# Mutating a minibinder against a Leptospira RND transporter

The target is an RND transporter permease protein of the Hydrophobe/Amphiphile Efflux-1 (HAE1)/Heavy Metal Efflux (HME) family, from Leptospira interrogans.

Target sequence: MKDVPIDAVPDITNTQVIVIAKTGSLDPEQVEKVVTFPLETELMGMPNLIDVRSVSKFGLSNISLIFKEGTDIYQARSMVLERISSAQEKLPKGISPTIVPNTTGLGEIFFIP

Starting binder: DNDDSSIEFLFFYVLINGKRYYFLAIYDEDDDDLFLVIFDENGIMVDEDDEDVSFAVSYVKEYALKIIKERRR

The predicted pose of the binder on its target:
């Protein structure tokens, strides 16, 4: 077995659900404290969830939810939608978390040296 | 009740020094703001300032904006 099929390279959208919340003019510490942490707390405990990774940037919260291989990612996305809906009440007004679409049209830009 | 329609996503990969990096571009048309979230080939987040990708960031932003704005016209 000397070759791996090209489609054997993992597509991260098959094992992750990515949650984004635009936060306005909050600095990273504020984003983490009032947006990212409440979101993470609400998202923990879902079936087949194995890891939660997050970044809090100026104006943006990004949470990656990594699920066990073989998870029905569309069911996982449905659960995430419910959880972020519930989390909405704990977030500052005007902040609405969203899920990155699973199929956003992967494009290729080749040969950046 | 501004639904998620004001935010556009573009998710794609780029080969940089033979390594695949995934770029998630997040565009808010209301503010004309573009954010990048970058993942390495293992799905680990990478900072825009990371020496392996930082030189490509402005090019990728420009590309992503072009694609996103073409969708809306």

Every structure and outcome described here comes from a model's prediction, not from an experiment.

## 1. G43W

With G43W, predicted binding holds steady. Binder loop residue G43 makes a backbone hydrogen bond to target Q16. Tryptophan instead bonds to target R53 and leans against target I12, apparently an even trade. The starting binder remains the working design.

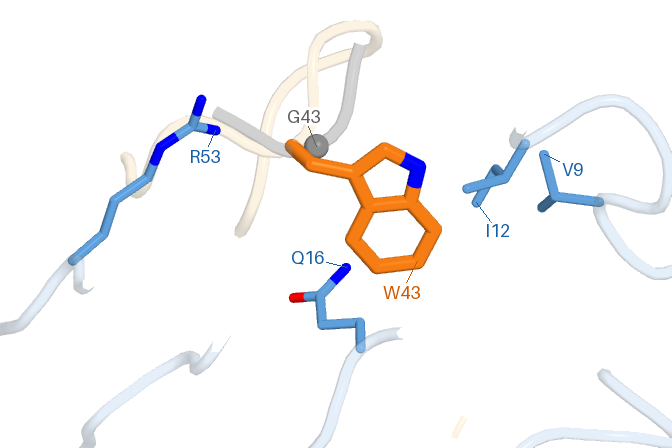
G43W beside target I12, Q16 and R53, with the old side chain gray, the new one orange and target residues blue. The close-ups each come from a single predicted structure, whose polar contacts are dashed; the discussion ignores those that don't recur across predictions.

## 2. F11R/Y59K

As a variant of the working design, F11R/Y59K is predicted to bind about equally well. In the binder's first strand, arginine gives up the phenyl ring's contacts with target I12, T13 and L106, but touches target T104 and hydrogen bonds to the backbone of target P101. In the binder's helix, lysine loses the tyrosine's contact with target I112. The new polar contact may offset the lost packing. Neither mutation is kept.

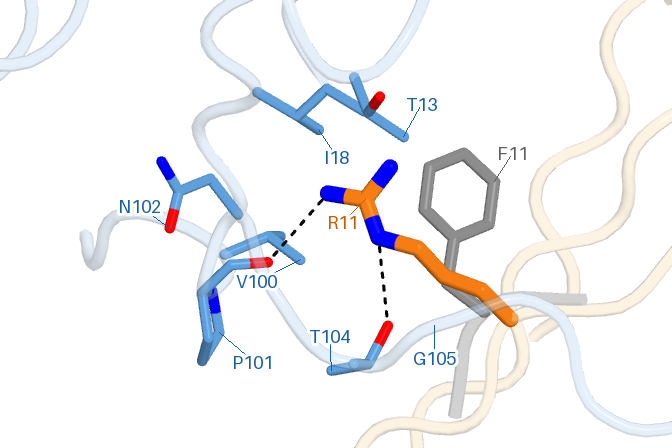
F11R with target T13, P101 and T104.

## 3. N17D/F55H

If I had to sum up the prediction for N17D/F55H in a word, it'd be neutral. Binder loop residue 17 goes from no lasting contact to grazing target I112 and P113, while helix residue 55 lets go of target I112. Both changes lie at the target's chain end, which may contribute little here. The pair is set aside.

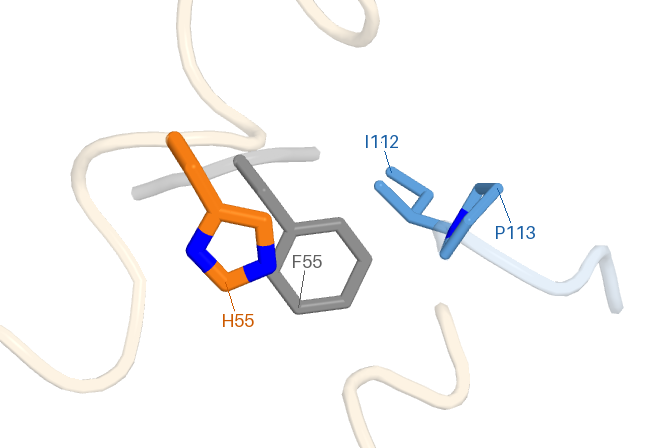
F55H near target I112 and P113.

## 4. F35W/M45L

With F35W/M45L, predicted binding improves. In the binder's third strand, F35 rests against target G59 and L60. Tryptophan keeps those contacts, reaches target K57 and hydrogen bonds to the backbone of target F58, as suits a broader ring with an NH donor. In a binder loop, leucine retains methionine's contacts with target R53, S54 and S64 but loses V55. The contacts point toward tryptophan, though the pair shares the credit. This becomes the working design.

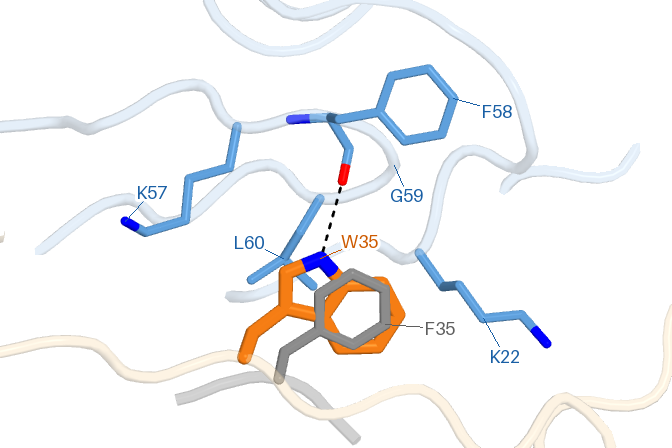
F35W with target K57, F58, G59 and L60.

## 5. Y13T/W35H

As a variant of the working design, Y13T/W35H is expected to be an equally effective binder. At position 13, in the binder's first strand, threonine preserves the contact with target I109 and extends backbone pairing from target E108 to F110. Histidine at binder position 35 touches only target L60. Better strand pairing may compensate for the smaller ring, but neither mutation is kept.

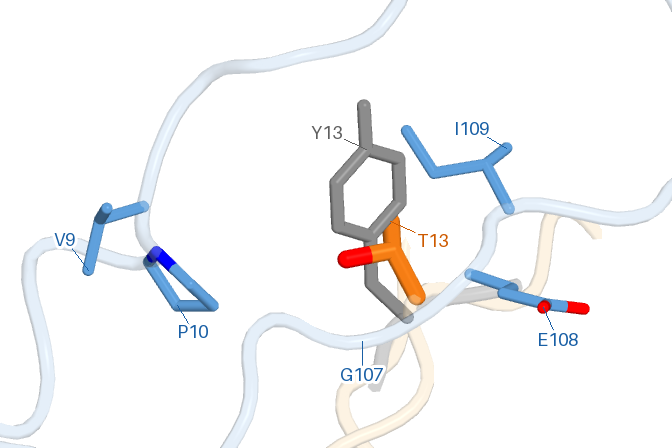
Y13T beside target G107, E108 and I109.

## 6. D33R/Y63R

If I had to sum up the prediction for D33R/Y63R in a word, it'd be better. D33, in the binder's third strand, has no persistent target contact at this stage, whereas the longer arginine hydrogen bonds to the backbone of target G24.

In the binder's helix, Y63 touches target F110 and hydrogen bonds to target E108, which its replacement only brushes. Binder D31 also loses its salt bridge to target K22. The G24 bond is a plausible source of the gain, though it is not tested alone. Both arginines enter the working design.

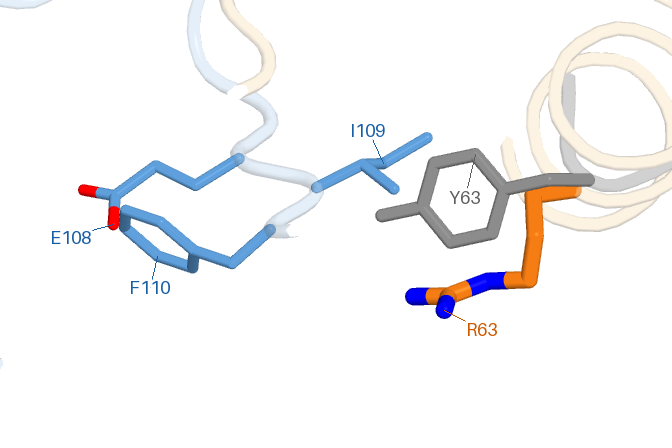
Y63R near target E108, I109 and F110.

## 7. W35T

With W35T, predicted binding weakens sharply. Threonine touches target K57 but loses target G59, L60 and the hydrogen bond to F58. Binder R33 also loses its bond to target G24, and a new salt bridge from binder D30 to target K22 does not rescue the variant. Since phenylalanine, tryptophan and histidine all reach target L60, a flat ring probably covers this loop in a way that a short, branched side chain cannot. W35 stays.

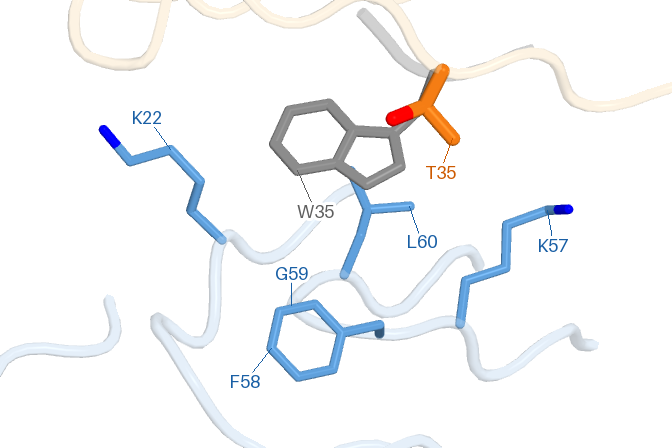
W35T with target K57, F58, G59 and L60.

## 8. F11Y/R33T

As a variant of the working design, F11Y/R33T is predicted to be a weaker binder. Binder F11 sits against target P10, I12, T13 and I18, while tyrosine merely skims target T13 and G105 to G107. Threonine at binder position 33 loses the bond to target G24, and binder F9, F39 and G43 also shed contacts. Either mutation could be responsible, and the earlier tolerance of arginine at 11 cautions against blaming polarity alone. Both are dropped.

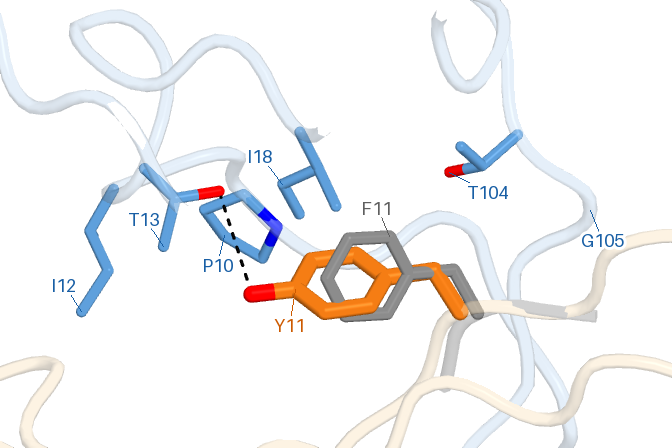
F11Y among target P10, I12, T13 and I18.

## 9. S5H

If I had to sum up the prediction for S5H in a word, it'd be neutral. Neither serine nor histidine makes lasting target contact from this loop near the binder's N-terminus. Elsewhere, binder F11 picks up target V100 while binder F9 releases target T104. The working design keeps its serine.

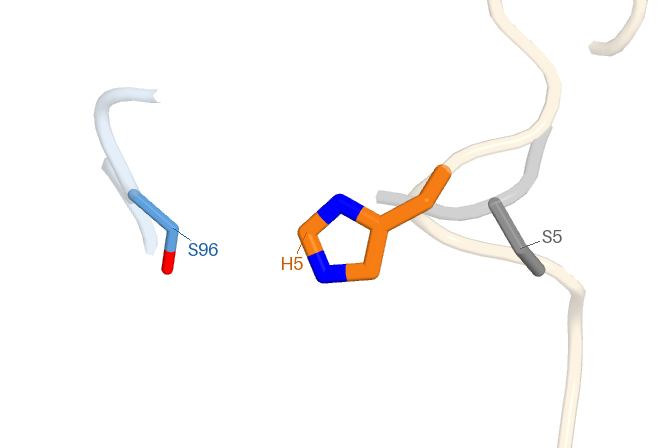
S5H near target S96.

## 10. V14A/Y22F

With V14A/Y22F, predicted binding stays level. In the binder's first strand, alanine touches target F110 just as valine does. In the second strand, phenylalanine keeps tyrosine's contacts with target P10 and I12, suggesting that these nonpolar residues need the ring rather than its hydroxyl. Neither mutation is carried forward.

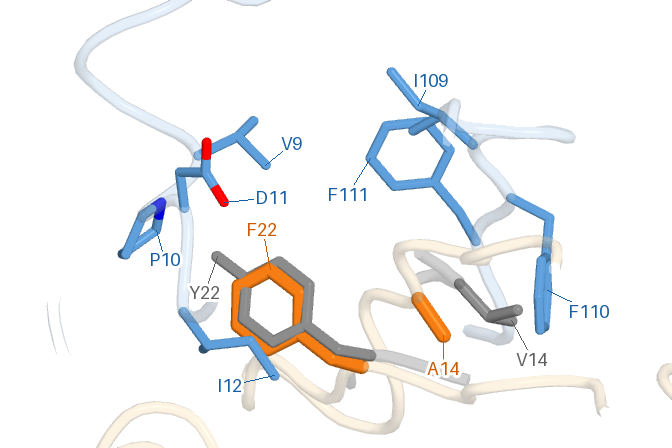
V14A and Y22F with target P10, I12 and F110.

## 11. I44M/L45M

As a variant of the working design, I44M/L45M is expected to bind more weakly. Both binder loop positions keep their contacts around target R53. M44 adds target I66 and M45 regains target V55, although binder F9 loses target T104. These contacts do not readily explain the decline, but flexible methionines may cost more to fix in place than branched side chains. I44 and L45 stay.

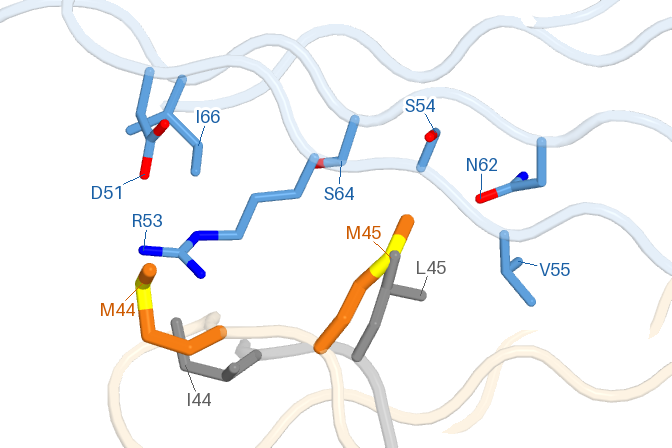
I44M and L45M with target R53, V55, S64 and I66.

## 12. D3P

If I had to sum up the prediction for D3P in a word, it'd be neutral. This N-terminal binder position stays clear of the target with either residue, so removing a charge and stiffening the backbone probably matter little. The working design is unchanged.

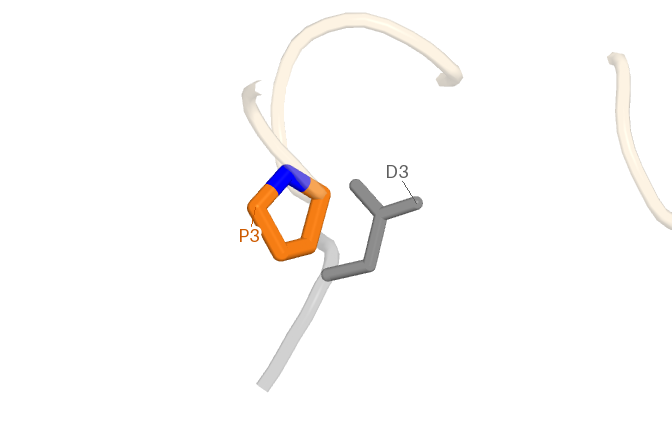
D3P, with no target residue close enough to be drawn.

## 13. Y13N

With Y13N, predicted binding improves. In the working design, binder Y13 makes only glancing contact with target E108, I109 and F110. Asparagine settles against I109, and its backbone hydrogen bonds to the backbones of E108 and F110. Because these bonds use the main chain, the smaller side chain probably helps indirectly, by letting the strands pair in this setting. Threonine showed the same pairing earlier. N13 joins the working design.

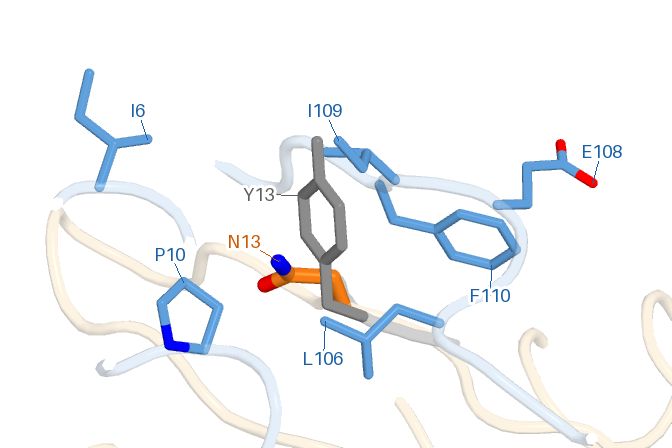
Y13N beside target E108, I109 and F110.

## 14. F12V/R33S

As a variant of the working design, F12V/R33S is predicted to be a much weaker binder. In the binder's first strand, F12 lies against target E108 and F110, while the smaller valine reaches only F110. Serine at binder position 33 loses the bond to target G24. Binder W35 also trades target K57 for K22, and binder R63 loses a salt bridge to target E108.

Both variants that shorten R33 fare worse, hinting that its reach matters, but each carries a second mutation. F12 and R33 stay.

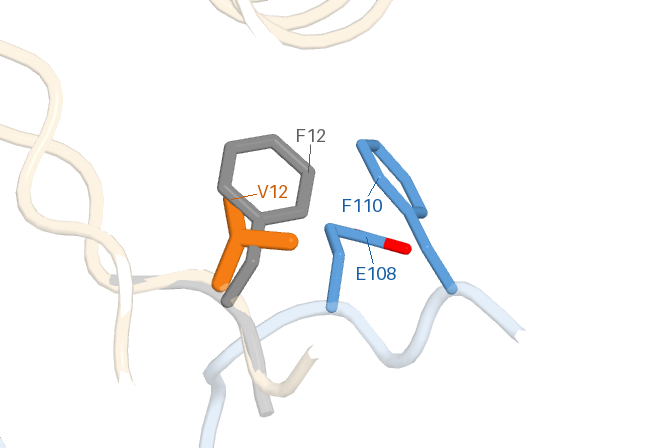
F12V near target E108 and F110.

## 15. L15Y/F39Y

If I had to sum up the prediction for L15Y/F39Y in a word, it'd be better. In the binder's third strand, Y39 keeps phenylalanine's contacts with target I12 and I18 and adds hydrogen bonds to target N62 and S64. Tyrosine suits a site where nonpolar and polar residues adjoin.

In the first strand, L15 pairs with the backbone of target F110 and I112 and touches F111, whereas Y15 pairs with I109 and F111 and touches F110. Binder residues 12 to 14 change partners too, so the strand pairing appears to slip by one residue. Either effect could supply the gain, and both tyrosines enter the working design.

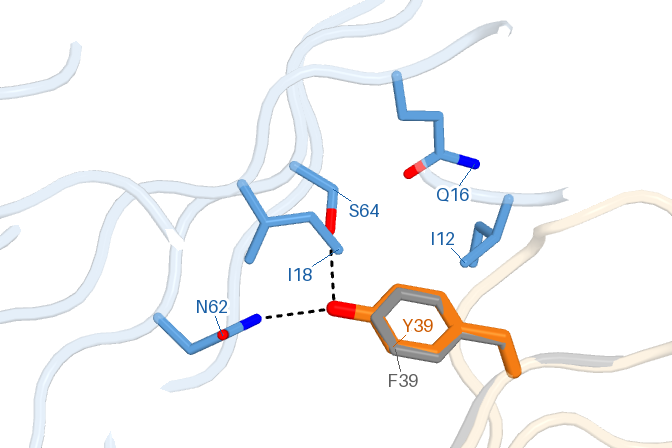
F39Y with target I12, I18, N62 and S64.

## 16. N13Y/G43L

With N13Y/G43L, predicted binding holds steady. Binder N13 pairs with the backbone of target G107 and I109. Tyrosine shifts that pairing back to E108 and F110 and touches target P10, L106 and I109, so a large residue can support pairing here too. Leucine at binder position 43 keeps the backbone bond to target Q16 and adds contact with I12. Binder V14 and Y15 lose packing, perhaps cancelling these additions. Neither mutation is kept.

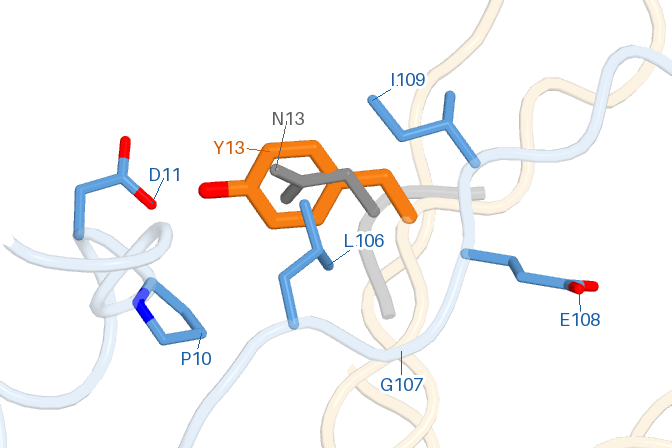
N13Y with target P10, L106, E108 and I109.

## 17. N13K/Y39L

As a variant of the working design, N13K/Y39L is expected to be a weaker binder. Lysine at binder position 13 forms a salt bridge with target D11 and touches L106, but gives up the backbone pairing with G107 and I109. Leucine at binder position 39 only grazes target I12, Q16, I18 and S64, and has no hydroxyl for hydrogen bonding. One salt bridge apparently cannot cover both losses. N13 and Y39 stay.

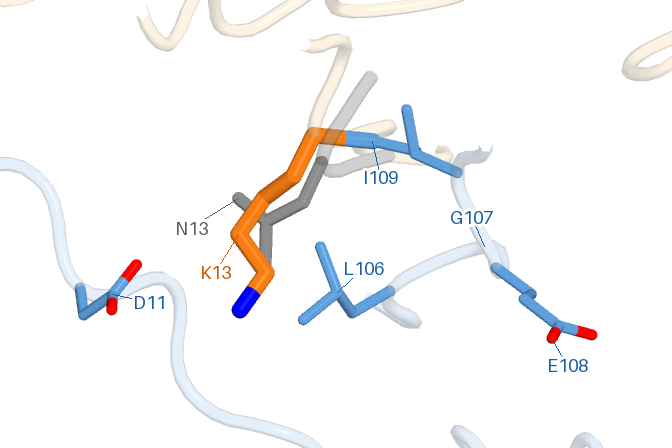
N13K near target D11, L106, G107 and I109.

## What the predictions favor

The best design carries Y13N/L15Y/D33R/F35W/F39Y/M45L/Y63R. It is predicted to bind far better than the starting binder, with a confidently modelled interface.

Final binder: DNDDSSIEFLFFNVYINGKRYYFLAIYDEDDDRLWLVIYDENGILVDEDDEDVSFAVSYVKERALKIIKERRR

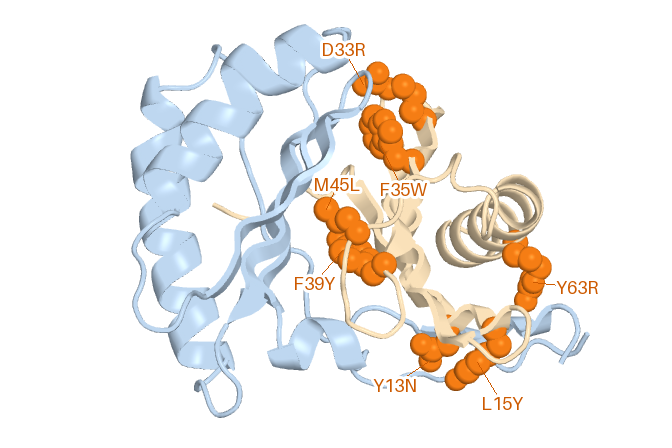
The final complex, with the target pale blue, the binder pale orange and the side chains that differ from the start as orange spheres.

The predictions favor a binder whose first strand, around positions 11 to 17, pairs backbone to backbone with target G105 to F111. Asparagine serves well at binder position 13, flanked by aromatic residues at 11, 12 and 15. Binder I7, F9, L24 and I26 provide nonpolar cover over target I20 and V100, while binder D28 and D30 meet target K22, and binder E48 meets target K57.

In the binder's third strand, the predictions favor a ring at 35, preferably tryptophan, over target K57 to L60. They favor tyrosine at 39, between target I12 and I18 and the polar N62 and S64, and arginine at 33, reaching target G24. The evidence for these preferences comes mostly from paired mutations.

The clearest thing to avoid is a short side chain such as threonine at binder position 35. Paired results also argue against shrinking 12, 33 or 39, breaking the strand pairing at 13, or placing methionines at both 44 and 45. Binder positions 3 and 5 make no lasting target contact and show no predicted benefit from the mutations tried.